# Mutating a nanobody against a Mikania micrantha GAF domain-containing protein

The target is a GAF domain-containing protein from Mikania micrantha.

Target sequence: MSIKINNVMRKFNFRGQLGFIQFWEAAPISNDTVHMVVGKQYRLNGDHVGLTNYRTYCLNYDALIVGPDTQVDQMVLAGLAAQTGFAYQGTSNDRDQIMGQLVMPVYTNMRGHQTFLGVIEFVTPSPKATYVDDFEHLKKLLKKENLTTPEDIQE

Starting nanobody, numbered sequentially along the chain: QVQLQESGGGLVQAGGSLRLSCAAAGRTISDYLMGWFRQAPGKEREFVGTMFSSSGSTYYADSVKGRFIISRDNAKNTVYLQMNSLKPEDTAVYYCAARDPATFTSGGWDYWGQGTQVTVSS

The two are predicted to dock like this:
């Protein structure tokens, strides 16, 4: 667990939004395959059963294995971000509940070498039209910690 | 700088147990991402297991799941691999590896040990 990632999550401003933020820590298995687990640290703003259920699902998820040919679980958009290296906004459908997600792969850059650390995930109890403001906010927080994410958000 | 040294390897009968140690010098590794790998002669290096820094959770390759256990003793700056119910196919040189999430010195595993031989006879 990086103190830098904890600083980013601690400084994230929900701006009155219901939601939560968490981090999937990545560990390499091979040159093109990682596995990820969600960390114990997270922040929740508001009270919503859908957010609590999703957090519980993530905590109980066996290690997420991501390689180039992996079938990514649709409920865990963080896997897609890890697989492709892009940030995404999207939706998650758990039974009759549709939530919104922003997922951002996080890298360190040391003398021109990038290392994939994991995925920051921001979840809202309803999809938003756009997560661009949240993405830009997190991108600035990451930069203050010498961490990077792709310049653009997909979808 | 961190130097990792594995120990505890040796010859063991099938069905037996060994505990490997990975002692670190130079820096405290209490919050590092730690991994165990192995390499049999003529084969590619193979992932064995990981202990995550953020949660302390462990994850194992299918071939060793249920038989191998990773643990950490922060007071001794040491990570262990307990290997139970050993099989001839577990014969390999075992390596520990570490990643320091605070320094970000490389794209994968920053530090590697020199390895310790484990030989499982039938």
């Amino acid at each position: 667990m990086s103190i830098k990632i904890n600083n980013v999550m601690r400084k994230f401003n929900f701006r009155g939004q219901l939601g939560f933020i968490q981090f999937w820590e990545a560990a390499p298995i091979s040159n093109d395959t990682v596995h990820m687990v969600v960390g114990k640290q997270y922040r929740l703003n508001g009270d919503h059963v859908g957010l609590t259920n999703y957090r519980t699902y993530c905590l109980n998820y066996d290690a997420l294995i991501v390689g180039p040919d992996t079938q990514v679980d649709q409920m865990v958009l963080a896997g897609l971000a890890a697989q492709t290296g892009f940030a995404y906004q999207g939706t998650s459908n758990d039974r009759d509940q549709i939530m919104g997600q922003l997922v951002m792969p996080v890298y360190t850059n040391m003398r021109g070498h990038q290392t994939f650390l994991g995925v920051i995930e921001f979840v809202t109890p309803s999809p938003k039209a756009t997560y661009v403001d949240d993405f830009e906010h997190l991108k600035k927080l990451l930069k203050k910690e010498n961490l990077t994410t792709p310049e653009d958000i997909q979808e | 700088q961190v130097q990792l040294q594995e120990s505890g390897g040796g010859l063991v009968q099938a069905g037996g147990s060994l505990r490997l140690s990975c002692a670190a010098a130079g820096r405290t590794i209490s919050d590092y991402l730690m991994g165990w790998f192995r390499q049999a002669p003529g084969k590619e290096r193979e992932f064995v297991g990981t202990m995550f820094s953020s949660s302390g959770s462990t994850y194992y390759a299918d071939s060793v799941k249920g038989r191998f256990i990773i643990s950490r003793d922060n007071a001794k700056n040491t990570v262990y691999l307990q290997m139970n119910s050993l099989k001839p196919e577990d014969t390999a040189v075992y390596y520990c590896a570490a990643r320091d999430p605070a320094t970000f010195t490389s794209g994968g595993w920053d530090y590697w040990g020199q390895g310790t031989q484990v030989t499982v006879s039938s």

Every structure and effect described here comes from computational prediction rather than measurement.

## S53F

Q: What happens when S53, in the nanobody's CDR2, becomes a bulky phenylalanine?

A: The mutation is predicted to weaken binding. In the starting design, our first parent, S53 hydrogen-bonds to target E25. Phenylalanine has no hydroxyl to offer that carboxylate, which may be the trouble, though the candidate cannot be placed reliably on the target.

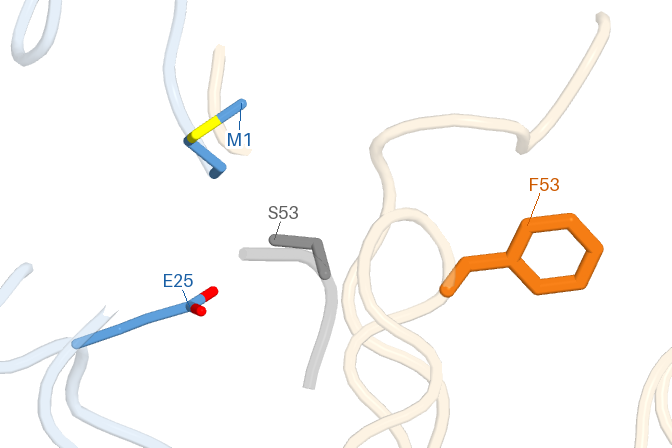
S53F laid onto the parent's pose near target M1 and E25, with the old side chain gray, the new one orange and target residues blue. These views use one predicted model apiece and draw its polar contacts as dashes; the discussion ignores those that don't recur across predictions.

## S53G

Q: What if the same side chain is removed, with S53G?

A: This too is computed to be unfavorable, and the pose is again uncertain. Since both a larger and a smaller residue fall short, the missing hydroxyl is a likelier cause than size alone. S53 stays.

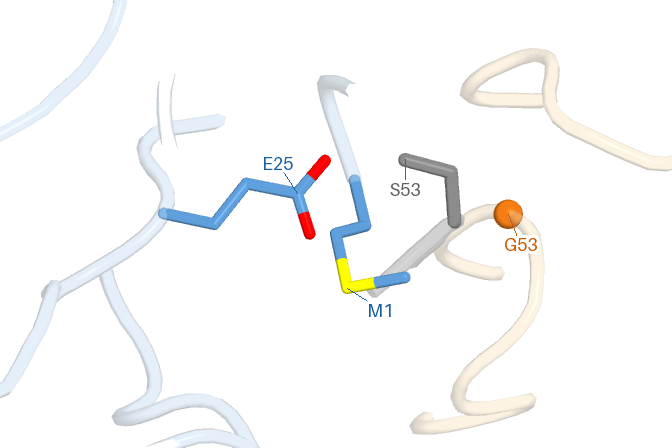
S53G laid onto the parent's pose, beside target M1 and E25.

## T105R

Q: How does a long, positive side chain fare in CDR3, with T105R?

A: Predicted binding is much weaker, and the mutation is dropped. T105 has no consistent partner on the target and the candidate has no dependable pose, so the contacts do not explain the loss.

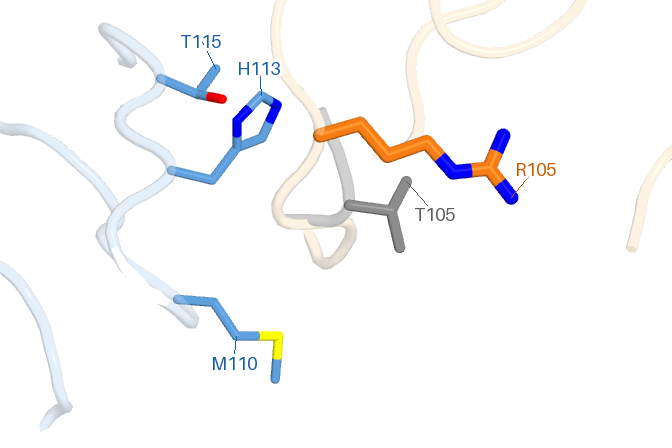
T105R with target M110, H113 and T115.

## L33A

Q: What does trimming a CDR1 leucine do, in L33A?

A: It is computed to be favorable, and this candidate becomes the parent. L33 rests against target A27, whereas alanine only grazes target E25. Elsewhere, binder Y59 now packs against target D62, binder K65 forms a salt bridge with that aspartate, and binder R99 reaches target A27. Removing bulk may let the surrounding surfaces settle together.

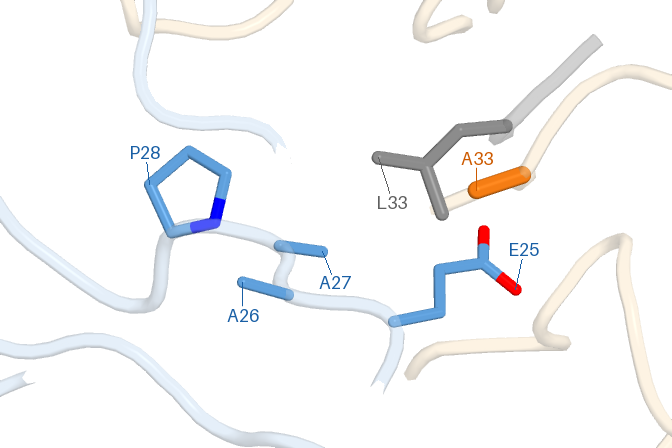
L33A with target E25, A26, A27 and P28.

## Y59R

Q: Suppose an aromatic ring in CDR2 gives way to arginine, in Y59R. What follows?

A: Binding is predicted to strengthen, so R59 is carried forward. The tyrosine lies against target H35, D62, A63 and I65. Arginine instead leans on target V37 and hydrogen-bonds to the backbone of target Y61. Its long reach to a backbone partner may outweigh the packing lost, which includes binder T50 against target H35 and binder R99 against target A27.

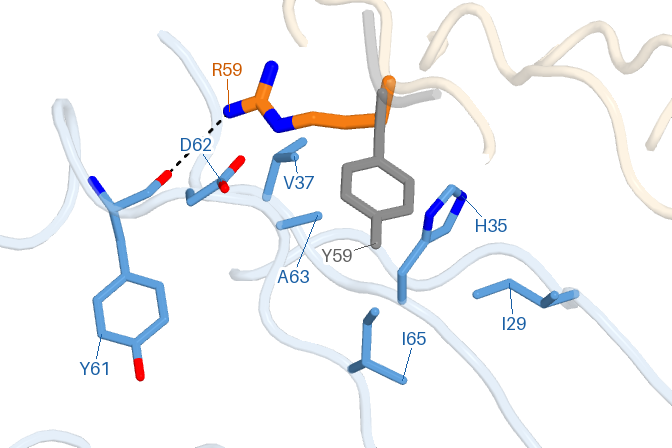
Y59R among target residues including H35, V37, Y61 and D62.

## F104P and S106E

Q: What comes of making F104P and S106E together in CDR3?

A: The pair is computed to be favorable, and both join the parent. F104 sits against target M110, H113 and T115, while proline nestles against target T115 and L117 and hydrogen-bonds to T115 through its backbone. Binder position 106 goes from no lasting contact to brushing target H113 and T115, and binder R99 loses its bond to the backbone of target A26. Proline may hold the loop in a useful shape, but neither mutation can be credited alone.

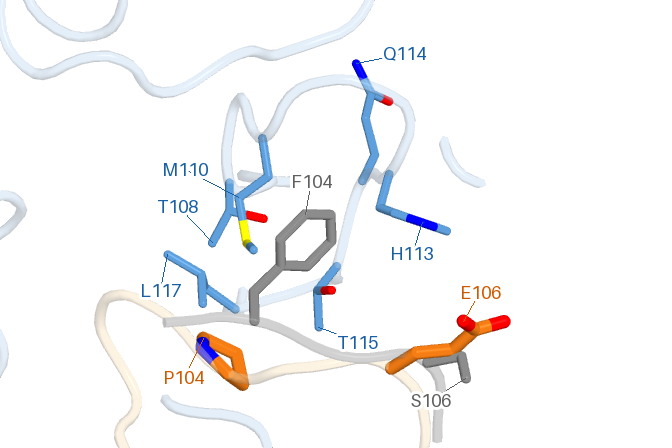
F104P and S106E with target residues including M110, H113, T115 and L117.

## P104I

Q: And if that new proline becomes isoleucine?

A: P104I is predicted to weaken binding, so proline remains. Isoleucine only skims target T108, M110 and T115, giving up the backbone bond to T115 and the close fit against T115 and L117. The position seems to reward proline's compact, constrained geometry more than hydrophobic bulk.

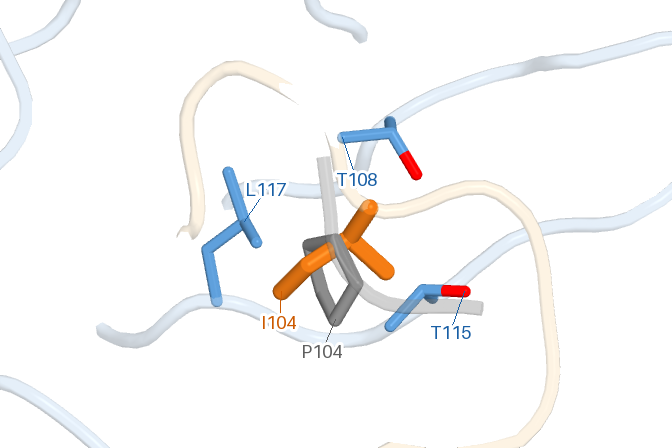
P104I with target T108, T115 and L117.

## G107E

Q: What is the effect of G107E, which puts an acid in place of a CDR3 glycine?

A: The computed effect is favorable, making this the new parent. Neither residue holds a steady contact with the target, yet binder R99 regains its bond to the backbone of target A26 and its packing against target A27. An indirect effect on the shape of CDR3 is plausible.

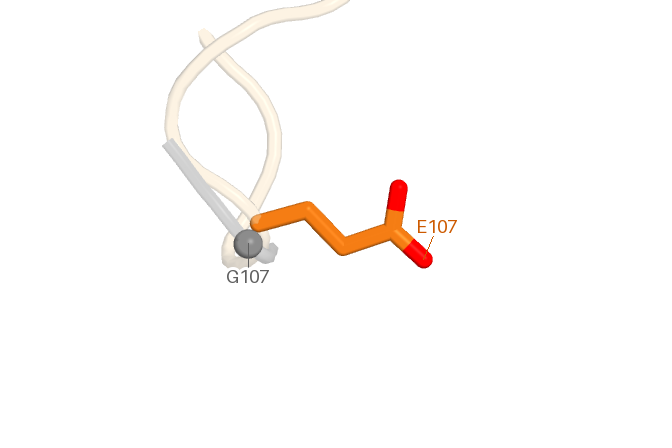
G107E, with no target residue close enough to be drawn.

## F52Y

Q: How does CDR2 respond to an added hydroxyl, in F52Y?

A: The mutation is predicted to weaken binding greatly and is not kept. F52 lies across target strand residues E25, A27, H35, M36 and V37. Tyrosine retains most of that packing and even bonds to the backbone of H35. Its neighbors, however, lose hydrogen bonds: binder T50 to target H35, the binder S53 backbone to target E25, and the binder S54 backbone to that of target K40. Accommodating the hydroxyl probably disturbs the loop.

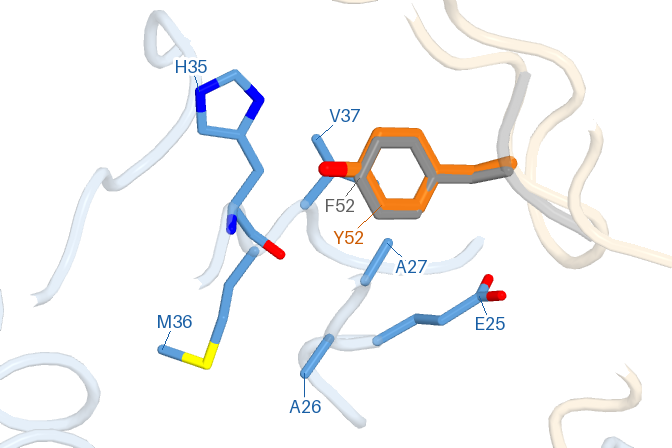
F52Y with target residues including E25, A27, H35 and V37.

## T50F

Q: What about a phenylalanine at the nearby CDR2 position 50?

A: T50F is computed to be highly unfavorable, and threonine stays. T50 hydrogen-bonds to target H35, which a phenyl ring cannot do in the same way. The ring may also crowd that histidine, but there is no trustworthy pose to confirm it.

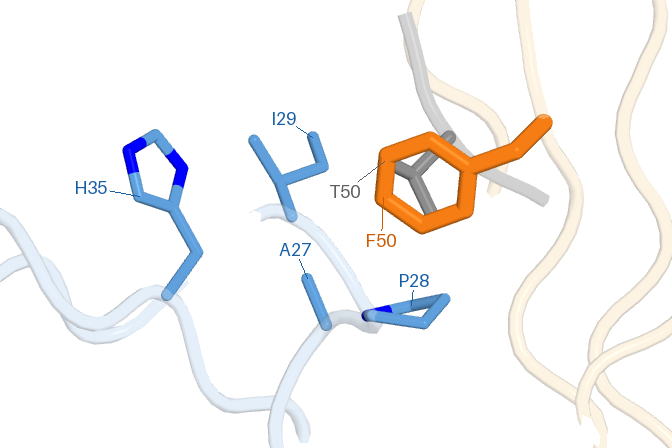
T50F with target A27, P28, I29 and H35.

## F52L

Q: Back at position 52, how does leucine compare with phenylalanine?

A: Predicted binding falls sharply, and F52L is set aside. No convincing placement emerges for the candidate. Taken with F52Y, this suggests that the target surface around A27, H35 and V37 suits a flat ring without a polar tip, and that hydrophobicity alone is insufficient.

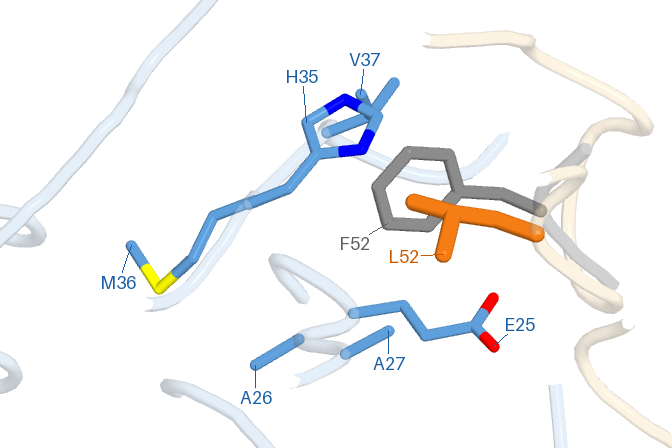
F52L with target residues including A27, H35, M36 and V37.

## S54L

Q: What does swapping a polar CDR2 residue for a greasy one do, in S54L?

A: It is computed to be roughly neutral, and the parent keeps serine. Leucine loses the side-chain hydrogen bond to target E25 but preserves the backbone bonds to target E25 and K40. It trades packing against target M1 for S2 and F23, while binder R59 lets go of target D62. The gains and losses may simply cancel.

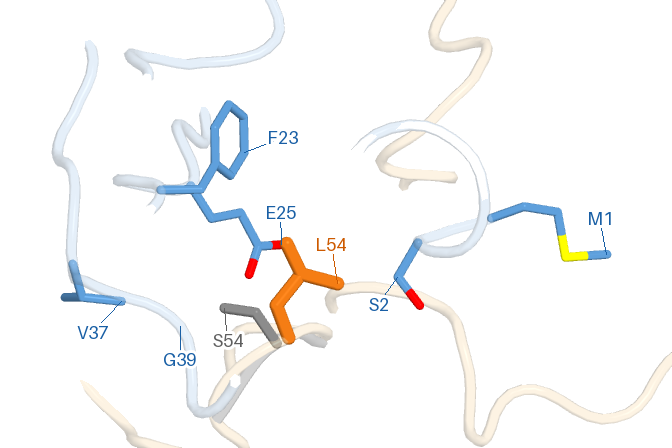
S54L with target residues including M1, S2, F23 and E25.

## R99S

Q: What if the CDR3 arginine at position 99 shrinks to serine?

A: R99S is predicted to weaken binding severely and is discarded. R99 hydrogen-bonds to the backbones of target A26 and F116 while lying against A27 and P28. Serine is presumably too short to bridge these separate stretches of the target, although the candidate's own pose is unresolved.

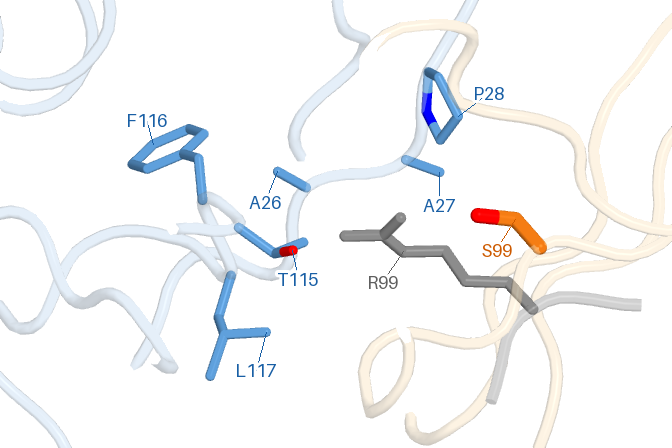
R99S with target residues including A26, A27, P28 and F116.

## R59N and A102G

Q: How does a candidate with both R59N in CDR2 and A102G in CDR3 fare?

A: The combination is computed to be unfavorable, so neither is retained. Asparagine hydrogen-bonds to target H35 and packs against H35 and A63, but gives up arginine's bonds to the backbones of target Y61 and D62. The salt bridge from binder K65 to target D62 also disappears, though binder T50 and P101 gain some packing. Position 102 shifts its faint contact from target T108 to M110 and R111. The losses around D62 are a plausible cause, but a looser CDR3 could contribute too.

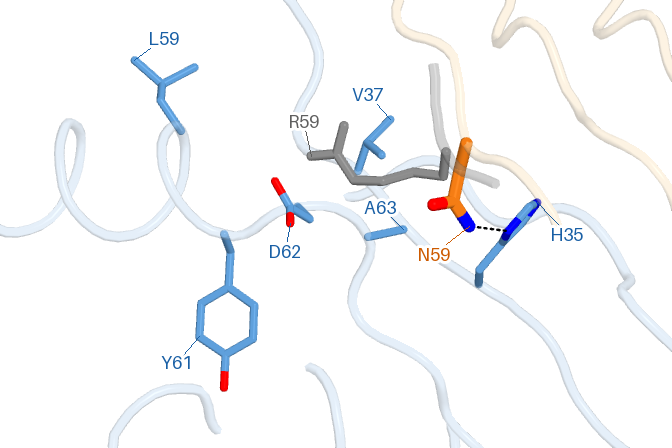
R59N with target residues including H35, Y61, D62 and A63.

## S53V

Q: With the present parent, what does a small, branched valine do at position 53?

A: A large loss of binding is predicted, and serine stays. Here S53 bonds to target E25 through side chain and backbone, and also to the backbone of target M1. Valine keeps no stable contact, and binder R59 and K65 lose hold of target D62. Like phenylalanine and glycine, it lacks the hydroxyl that seems to secure this part of CDR2.

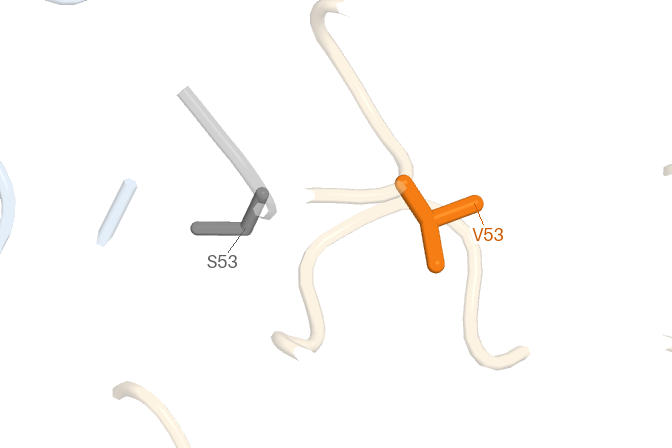
S53V, with the parent laid onto the new pose and no target residue close enough to be drawn.

## A102S

Q: What happens when A102S adds a hydroxyl to CDR3?

A: The mutation is predicted to strengthen binding and enters the parent. Alanine is only in glancing contact with target T108. Serine engages the start of the target chain, hydrogen-bonding to S2 and the backbone of I3 and packing against K4. Binder S53 also gains a backbone-to-backbone bond with target M1, while binder R59 stops packing against target D62. A small polar group appears well suited to this exposed end of the target.

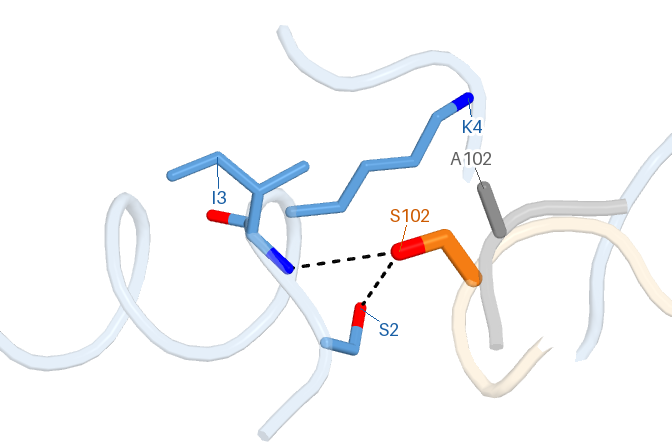
A102S with target S2, I3 and K4.

## T105S

Q: What does removing a methyl group from CDR3 do, in T105S?

A: Predicted binding is essentially unchanged, so T105 stays. Either residue just brushes target T115, and an added bond from binder S53 to the backbone of target M1 brings no clear benefit. This conservative swap is tolerated, unlike arginine in the starting design.

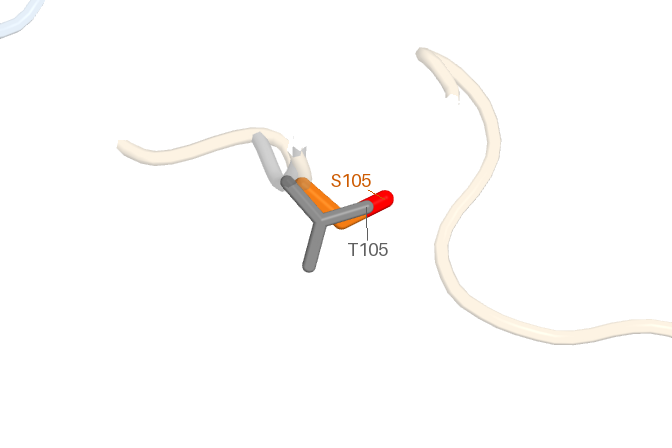
T105S, with no target residue near enough to be shown.

## R99Q and E106S

Q: What if two charged CDR3 residues turn neutral, with R99Q and E106S?

A: Together they are computed to be strongly unfavorable, and the parent stands. Glutamine scarcely reaches target A26 and P28, losing arginine's bonds to the backbones of target A26 and F116. S106 still packs against target H113 but lacks glutamate's hydrogen bond to it, and binder S102 loses its bonds to target S2 and I3. The R99S result makes position 99 a likely contributor, but this candidate cannot separate the two effects.

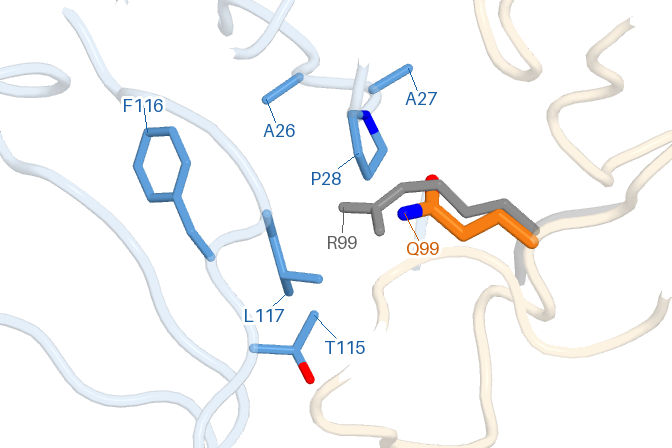
R99Q with target residues including A26, P28 and F116.

## The resulting design

The best candidate carries L33A, Y59R, A102S, F104P, S106E and G107E. It is predicted to bind much more strongly than the starting nanobody, and its interface is modelled with confidence.

Final sequence: QVQLQESGGGLVQAGGSLRLSCAAAGRTISDYAMGWFRQAPGKEREFVGTMFSSSGSTRYADSVKGRFIISRDNAKNTVYLQMNSLKPEDTAVYYCAARDPSTPTEEGWDYWGQGTQVTVSS

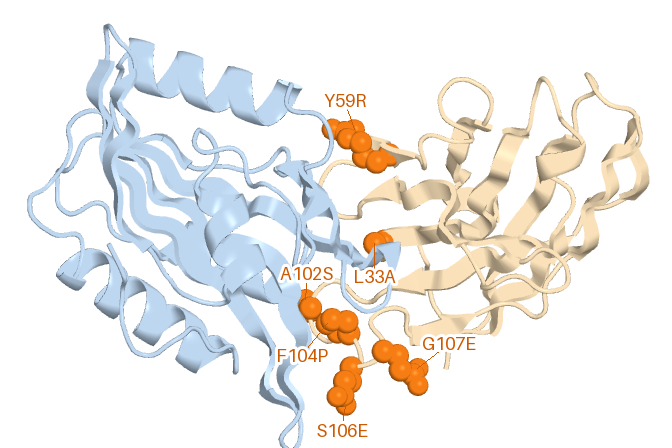
The final complex, with the target pale blue, the binder pale orange and side chains that differ from the start as orange spheres.

## What this target wants from a binder

In CDR2, the predictions favor phenylalanine at 52 over target A27, H35 and V37, flanked by small hydroxyl residues: T50 for target H35 and S53 for target E25. They also favor arginines that reach the target's backbone, with binder R59 bonding to Y61 and binder R99 bridging A26 and F116.

Further along CDR3, they favor serine at 102 for target S2 and I3, and proline at 104 against target T115 and L117. Alanine at 33 and glutamate at 107 appear to help indirectly. Binder E106 bonds to target H113 but is never tested alone, and the packing of binder F47 and W109 around target P28 and I29 goes untested.

The predictions argue against removing the hydroxyl at 53, putting a ring at 50, replacing F52 with tyrosine or leucine, shortening R99, or placing isoleucine at 104 or arginine at 105. Leucine at 54 and serine at 105 are tolerated, with no computed gain.